# Mutating a nanobody against a DUF3887 protein

The target is a DUF3887 domain-containing protein from Prevotellaceae.

Target sequence: MIELKHKKYIIGIVLFSALFMGCGQDHQARSLIKDFVKSDMSIEDFDILQWSDIQSAHFVSDSIIQVMRQRAVECRQVKPSTKYHQRTDDLKFIHVKYVTHKDTVKQTFYLDDAMTGIVSFKTD

Starting nanobody, numbered sequentially along the chain: QVQLVESGGGLVQAGGSLRLSCAASGSSVSKNSMGWYRQAPGKERELVAAIYPKGGTKYADSVKGRFTISRDNAKNTVYLQMNSLKPEDTAVYYCNFVQLRSSSPDDEDKEYWGKGTPVTVSS

Computed backbone of the complex, before any changes:
Amino acid sequence: MIELKHKKYIIGIVLFSALFMGCGQDHQARSLIKDFVKSDMSIEDFDILQWSDIQSAHFVSDSIIQVMRQRAVECRQVKPSTKYHQRTDDLKFIHVKYVTHKDTVKQTFYLDDAMTGIVSFKTD
Amino acid sequence: QVQLVESGGGLVQAGGSLRLSCAASGSSVSKNSMGWYRQAPGKERELVAAIYPKGGTKYADSVKGRFTISRDNAKNTVYLQMNSLKPEDTAVYYCNFVQLRSSSPDDEDKEYWGKGTPVTVSS
């Protein structure tokens, strides 16, 4: 009985640690995106439906980033004064699907490799 | 595939004007973002002007008030009117076309460049 309880605690700790290690970068990226949607996009209420895995963006040039940033302004998704994080060479992206009271939204967010901030985004 | 053909470059005296043209084929200029970049020898390529699908424009600070980007959707062509040219405007000018993909998580955005048209502004 005591050995089974000890093994259960050890198994639980290992599983918990593995889940945290696997979710750490995902948690950072998802938190940054949710904050950006609320603050910079001024969407007060939304429900996340789906996240993709984090992937590396190999072919996103600085001109593509500039286009994404200006398209967001042109589509009135952000203000012209919106601040973005500077890109890194190893740029990351994640897709998100969420719902507002009116619409289902699908977007791709680009982040620096350390998950410090949003570099750009586009609406899918 | 998108193809871009620049024209209108050349040698001009300071204070003069040139109009650059970028004719696109394979996709519509009205639905995508287009721009002009320039690169002088030994310098990094820099944005000069851009035009976006809804008609918004952006200019480098060094060219504001002197350069105008415009688009003719019927000719599928983007123009750069360059007035009051300075020796500092001497560069190769490149047309840029960006097509943002809006489907499939694995799709990549597409970017196309022209071969460039040289502009020399003499004092």

Every structure and every effect on binding here is a computational prediction, not a measurement.

## CDR2 and its neighbours along the target helix

Is the nanobody mutant S33G/Y52K a gain, a loss or neutral for predicted binding?

Result: A large loss. In the starting nanobody, S33 in CDR1 rests against target V67, while Y52 in CDR2 hydrogen-bonds to target Q66 and lies across target Q70, R71 and E74. The mutant cannot be placed reliably on the target. Trading a broad ring for a flexible charge may leave the helix poorly covered, and glycine may loosen CDR1, but the effects cannot be separated. The starting design remains the parent sequence.

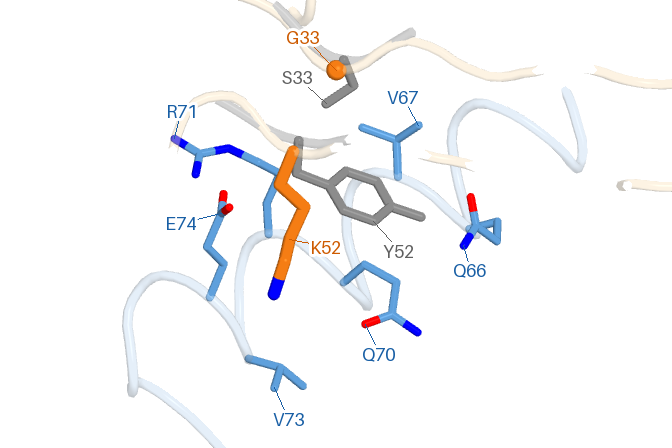
Y52K and S33G are laid onto the parent's pose near target Q66, V67, Q70, R71 and E74, with old side chains gray, new ones orange and target residues blue. Only one of the repeated predictions is pictured each time, with dashes for its possible hydrogen bonds; the text follows the consensus of the predictions, so the two can differ.

What happens to predicted affinity when K54L, G56S and S104P are introduced?

Result: It rises, and this mutant becomes the parent sequence. Binder L54 keeps the backbone hydrogen bond and packing that lysine has with target E74. Binder S56 keeps its own backbone bond to E74 and adds a side-chain hydrogen bond and close contact. Position 104 has no steady contact in either form. A hydroxyl donating to the glutamate is a plausible source of the gain, though no mutant isolates it.

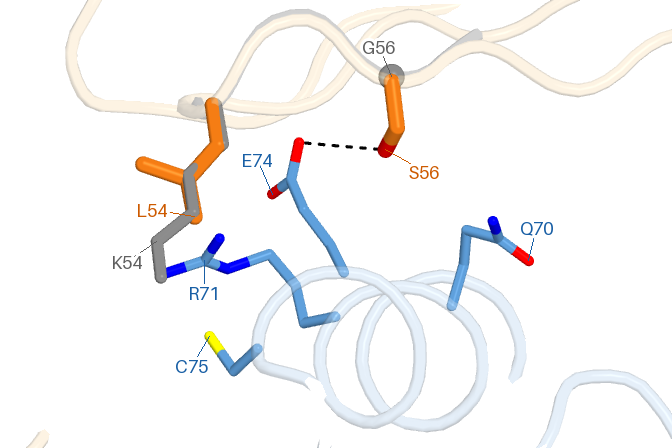
K54L and G56S are shown with target Q70, R71, E74 and C75.

With S33N, Y52Q and R101K, is the binder expected to be stronger or weaker?

Result: Weaker, by prediction. Binder N33 still touches target V67, and K101 keeps the backbone bond to target K122. Binder Y52, which in this parent covers target V67, Q70 and R71, gives way to a glutamine that hydrogen-bonds to Q70 and touches Q70 and E74. Losing the ring's coverage may outweigh that bond, along with new contacts from binder L47 to target Q66 and binder P105 to target F93.

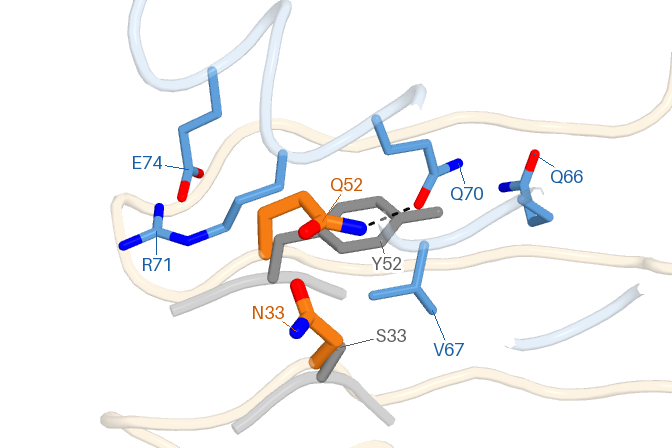
Y52Q and S33N appear beside target Q66, V67, Q70, R71 and E74.

Does S33G/T57D/L100F count as a gain, a loss or neutral for modelled binding?

Result: A large loss. In the parent, binder S33 touches target V67, L100 sits against target V67 and M68, and T57 has no steady contact. The mutant has no dependable docked position. Phenylalanine may fit the hydrophobic patch less well than leucine, but the glycine or the new charge could also be responsible.

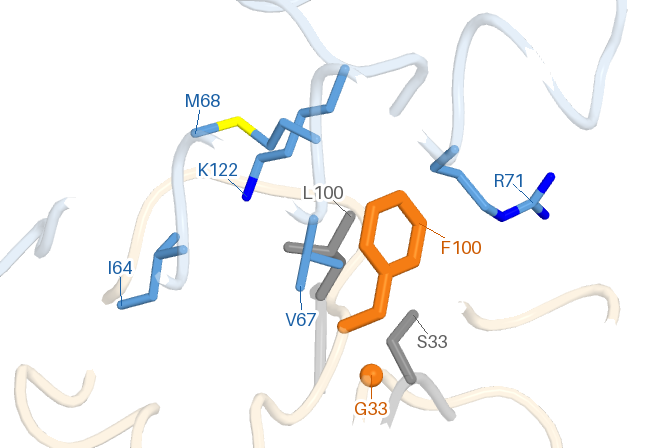
L100F and S33G are drawn with target I64, V67, M68, R71 and K122.

How does computed affinity respond to S33Q, Y52R and G55E?

Result: It falls sharply. No credible complex emerges to replace the contacts of binder S33 and Y52 around target V67, or the backbone bond from G55 to target E74. Charge repulsion is a possible cause, since the mutations would put an arginine near target R71 and a glutamate near target E74.

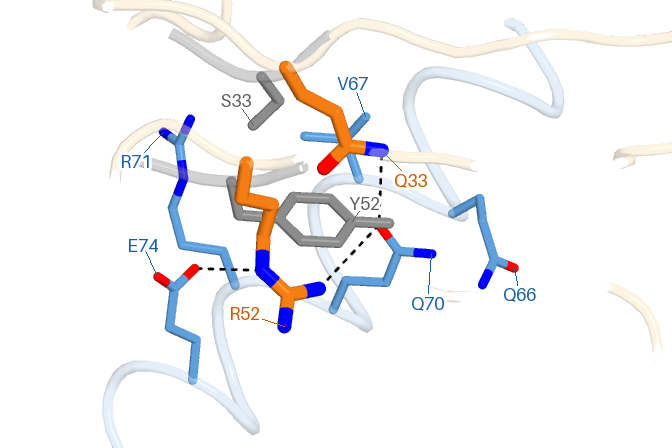
Y52R and S33Q are shown near target Q66, V67, Q70, R71 and E74.

Would S56T, V98S and R101S give a stronger or weaker binder in the prediction?

Result: A much weaker one is predicted. Binder T56 keeps serine's interactions with target E74, S98 still touches target V67, and S101 retains the backbone bond to target K122. Binder L100 even gains contact with target I64, so the contacts do not explain the drop. One possibility is that a small polar serine at 98 covers the hydrophobic V67 poorly.

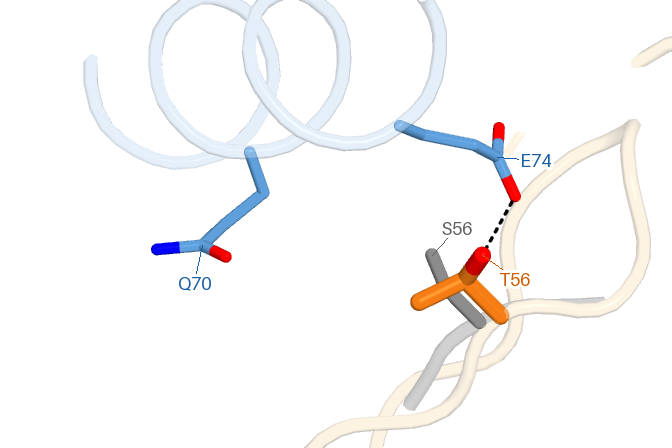
S56T is shown with target Q70 and E74.

For predicted binding, is S56G/V98I a gain, a loss or neutral?

Result: A large loss. Glycine removes the hydroxyl that bonds to target E74, isoleucine adds bulk where binder V98 meets target V67, and the mutant's placement becomes uncertain. The starting design docks with G56, which casts suspicion on crowding at 98, although V98I is not tested alone.

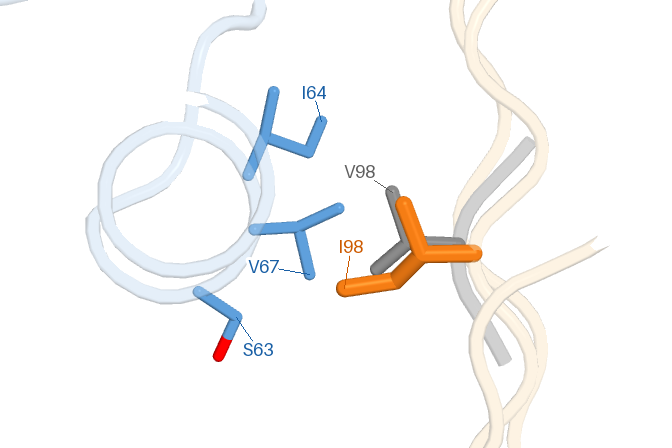
V98I appears with target S63, I64 and V67.

What becomes of modelled affinity with Y52R, G55M and D109S?

Result: It drops steeply. In the parent, binder Y52 covers the helix, G55 bonds through its backbone to target E74, and D109 forms a salt bridge with target K122. The mutant finds no convincing fit. It gives up the ring, glycine's backbone freedom and the negative charge together, and any of these could matter.

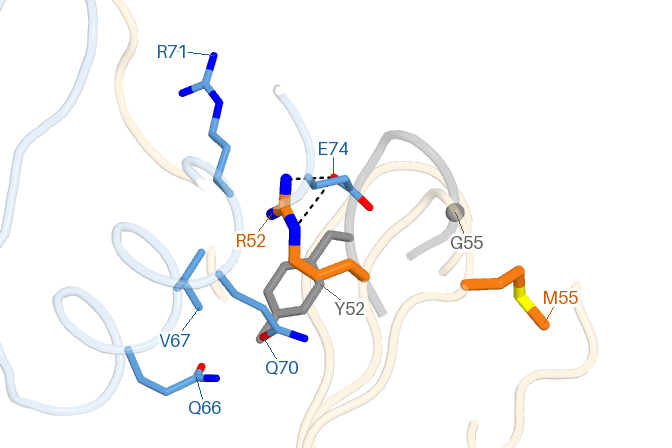
Y52R and G55M are drawn beside target Q66, V67, Q70, R71 and E74.

If S56K alone is made, should we expect a stronger or weaker binder?

Result: Far weaker, as computed. Binder S56 holds target E74 through both backbone and side chain, whereas the lysine mutant cannot be docked with confidence. Lysine might seem a natural partner for glutamate, but this site probably depends on a close approach by the loop that a long side chain disrupts.

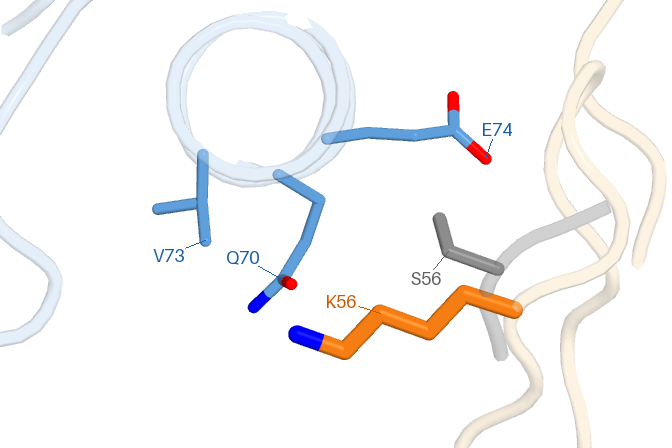
S56K is shown near target Q70, V73 and E74.

## CDR3 and the surrounding contacts

Is E111D a gain, a loss or neutral for computed binding?

Result: A gain, and the mutation joins the parent sequence. Like the glutamate, binder D111 hydrogen-bonds to target S61 and S63 and touches I64. Binder V98 and W113 now also reach target S63. Aspartate offers the same charge on a side chain one carbon shorter, which may let this face of the nanobody settle closer to the start of the helix.

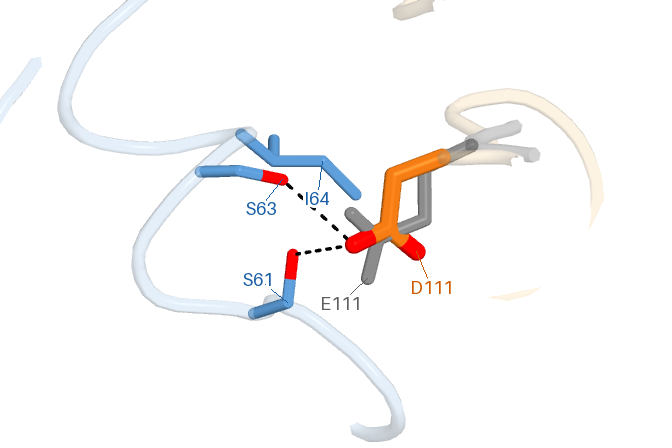
E111D is shown with target S61, S63 and I64.

What does D107E do to predicted affinity?

Result: It holds about steady, and the parent keeps D107. Neither residue makes a lasting contact with the target, so lengthening this side chain probably changes little at the interface.

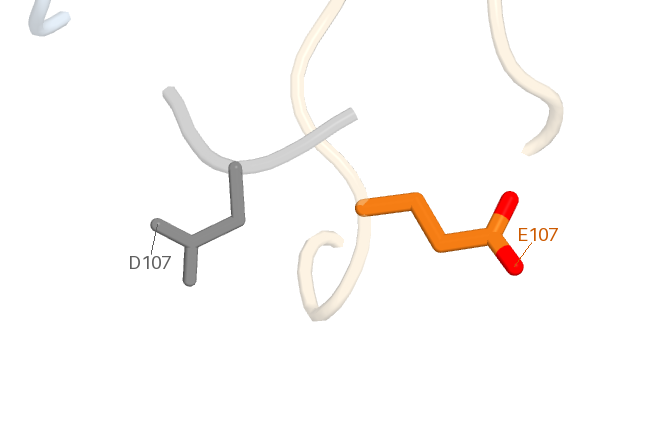
D107E is shown with no target residue close enough to draw.

Are Y52F, S56G and V98I together expected to strengthen or weaken the binder?

Result: They are predicted to weaken it greatly. The mutations alter the binder's ring over target V67, Q70 and R71, its hydroxyl at target E74, and its valine against target S63, I64 and V67. No trustworthy arrangement results. S56G/V98I already fares badly with tyrosine at 52, so this says little about phenylalanine itself.

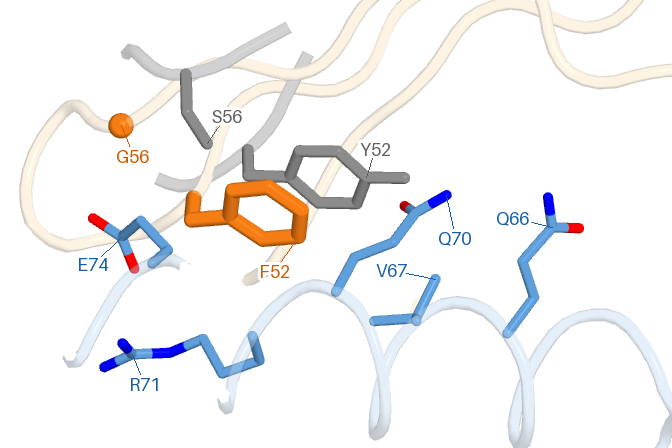
Y52F and S56G appear beside target Q66, V67, Q70, R71 and E74.

How should P53Q/D111Y be labelled for modelled binding: gain, loss or neutral?

Result: A large loss. In the parent, binder P53 leans on target R71 and D111 bonds to target S61 and S63; where the mutant sits is unresolved. A bulky tyrosine is unlikely to reproduce the compact carboxylate's bonds, and removing proline may also reshape CDR2.

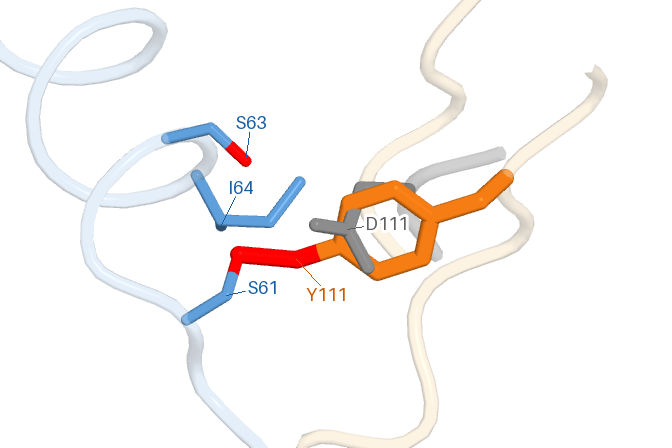
D111Y is drawn with target S61, S63 and I64.

What happens to computed affinity when S103G is introduced?

Result: It stays about the same, and the parent keeps S103. The serine only grazes target K122 and the glycine only brushes target D124, which suggests that this side chain contributes little.

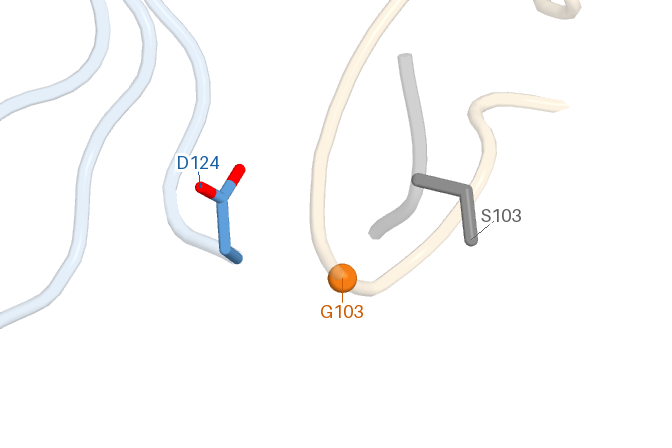
S103G is shown near target D124.

Would M34V and D106P make the modelled binder stronger or weaker?

Result: Stronger, by prediction, and both mutations enter the parent sequence. Neither position has a steady target contact before or after, but binder S103 gains a backbone hydrogen bond to target K122. Proline may hold CDR3 in a suitable shape, or valine may adjust the packing beneath CDR1. The effect appears indirect and cannot be assigned to either mutation.

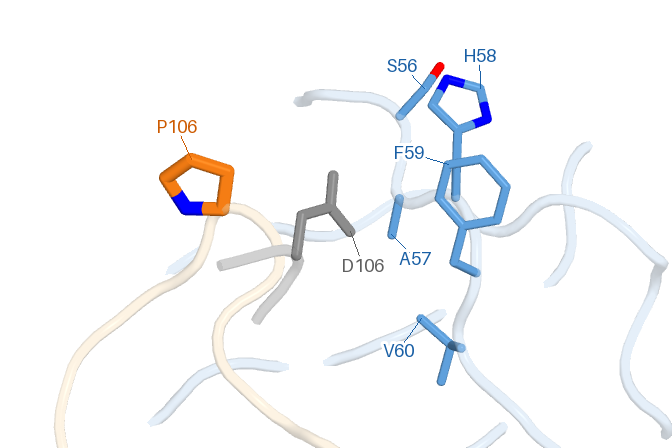
The binder's D106P is shown with target S56, A57, H58, F59 and V60.

## Contacts across the binding loops

Is S33Y/L54F/D109N a predicted gain, loss or neutral change in binding?

Result: A large loss. Binder Y33 still touches target V67. Binder F54 contacts target E74 and C75 but loses the backbone bond to E74, while N109 stays against target I64 and K122 without the salt bridge. Binder Y52 shifts from target R71 to E74, P53 also leaves R71, and binder L47 parts from target Q66. The larger rings may displace the loops, and a neutral amide cannot replace the charge pairing.

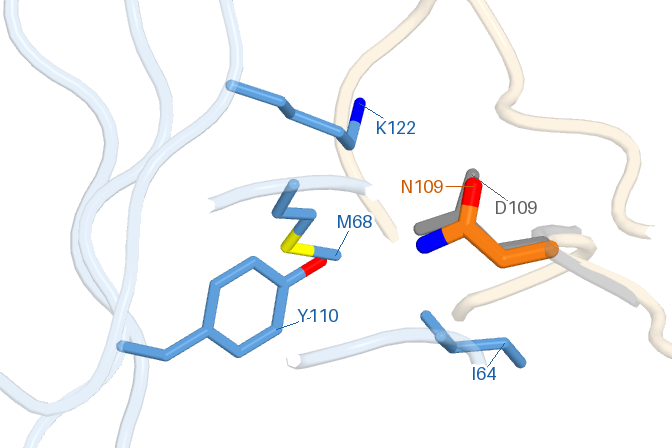
D109N appears with target I64, M68, Y110 and K122.

How does predicted affinity change with Y52T and D111Y?

Result: It falls a long way. The parent has binder Y52 across target V67, Q70 and R71, and D111 bonded to target S61 and S63, but the mutant yields no reliable complex. Threonine is probably too small to cover the helix, and tyrosine may be too large for the site by the serines. Neither is tested alone.

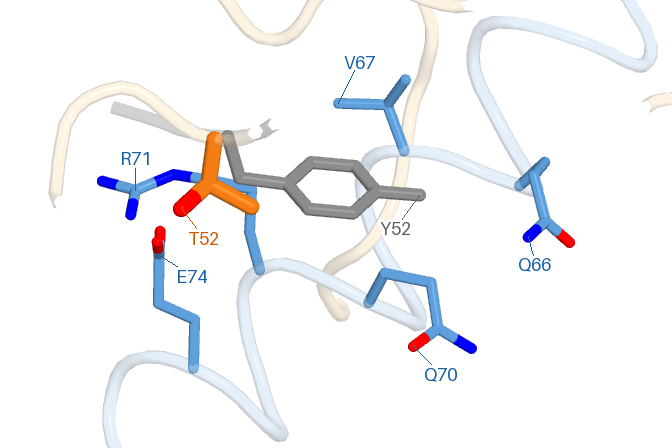
Y52T is laid onto the parent's pose beside target Q66, V67, Q70, R71 and E74.

## The whole interface

The best design carries M34V, K54L, G56S, S104P, D106P and E111D. Its predicted binding is far better than that of the starting nanobody, and its interface is modelled with confidence.

Final sequence: QVQLVESGGGLVQAGGSLRLSCAASGSSVSKNSVGWYRQAPGKERELVAAIYPLGSTKYADSVKGRFTISRDNAKNTVYLQMNSLKPEDTAVYYCNFVQLRSSPPPDEDKDYWGKGTPVTVSS

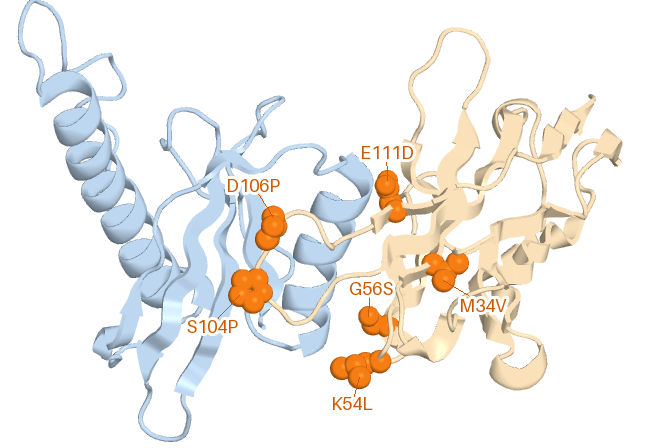
The final complex is shown with the target pale blue, the binder pale orange and side chains that differ from the start as orange spheres.

What does this target want from a binder?

The predictions favor close coverage of the target helix from S63 to E74, with hydrophobic contact in the middle and polar anchors at the ends. Around target V67, they favor a small serine at binder position 33, a tyrosine at 52, and the aliphatic V98 and L100. At one end, the backbone of binder residues 54 to 56 holds target E74, with glycine at 55 and a small hydroxyl side chain at 56. At the other, binder D111 bonds to target S61 and S63, and its advantage over glutamate is the only gain traced to a single mutation.

Beside the helix, target K122 pairs with the acidic binder D109 and the backbone of binder residues 101 and 103. Prolines at binder positions 104 and 106 accompany predicted gains, perhaps by steadying CDR3, while the modest changes at 103 and 107 make little difference.

The predictions argue most directly against lysine at binder position 56, despite its complementary charge. With less certainty, because the mutations come in combinations, they also disfavor removing the ring at 52, adding a side chain at 55, replacing S33, V98 or L100, and giving up the acids at 109 and 111.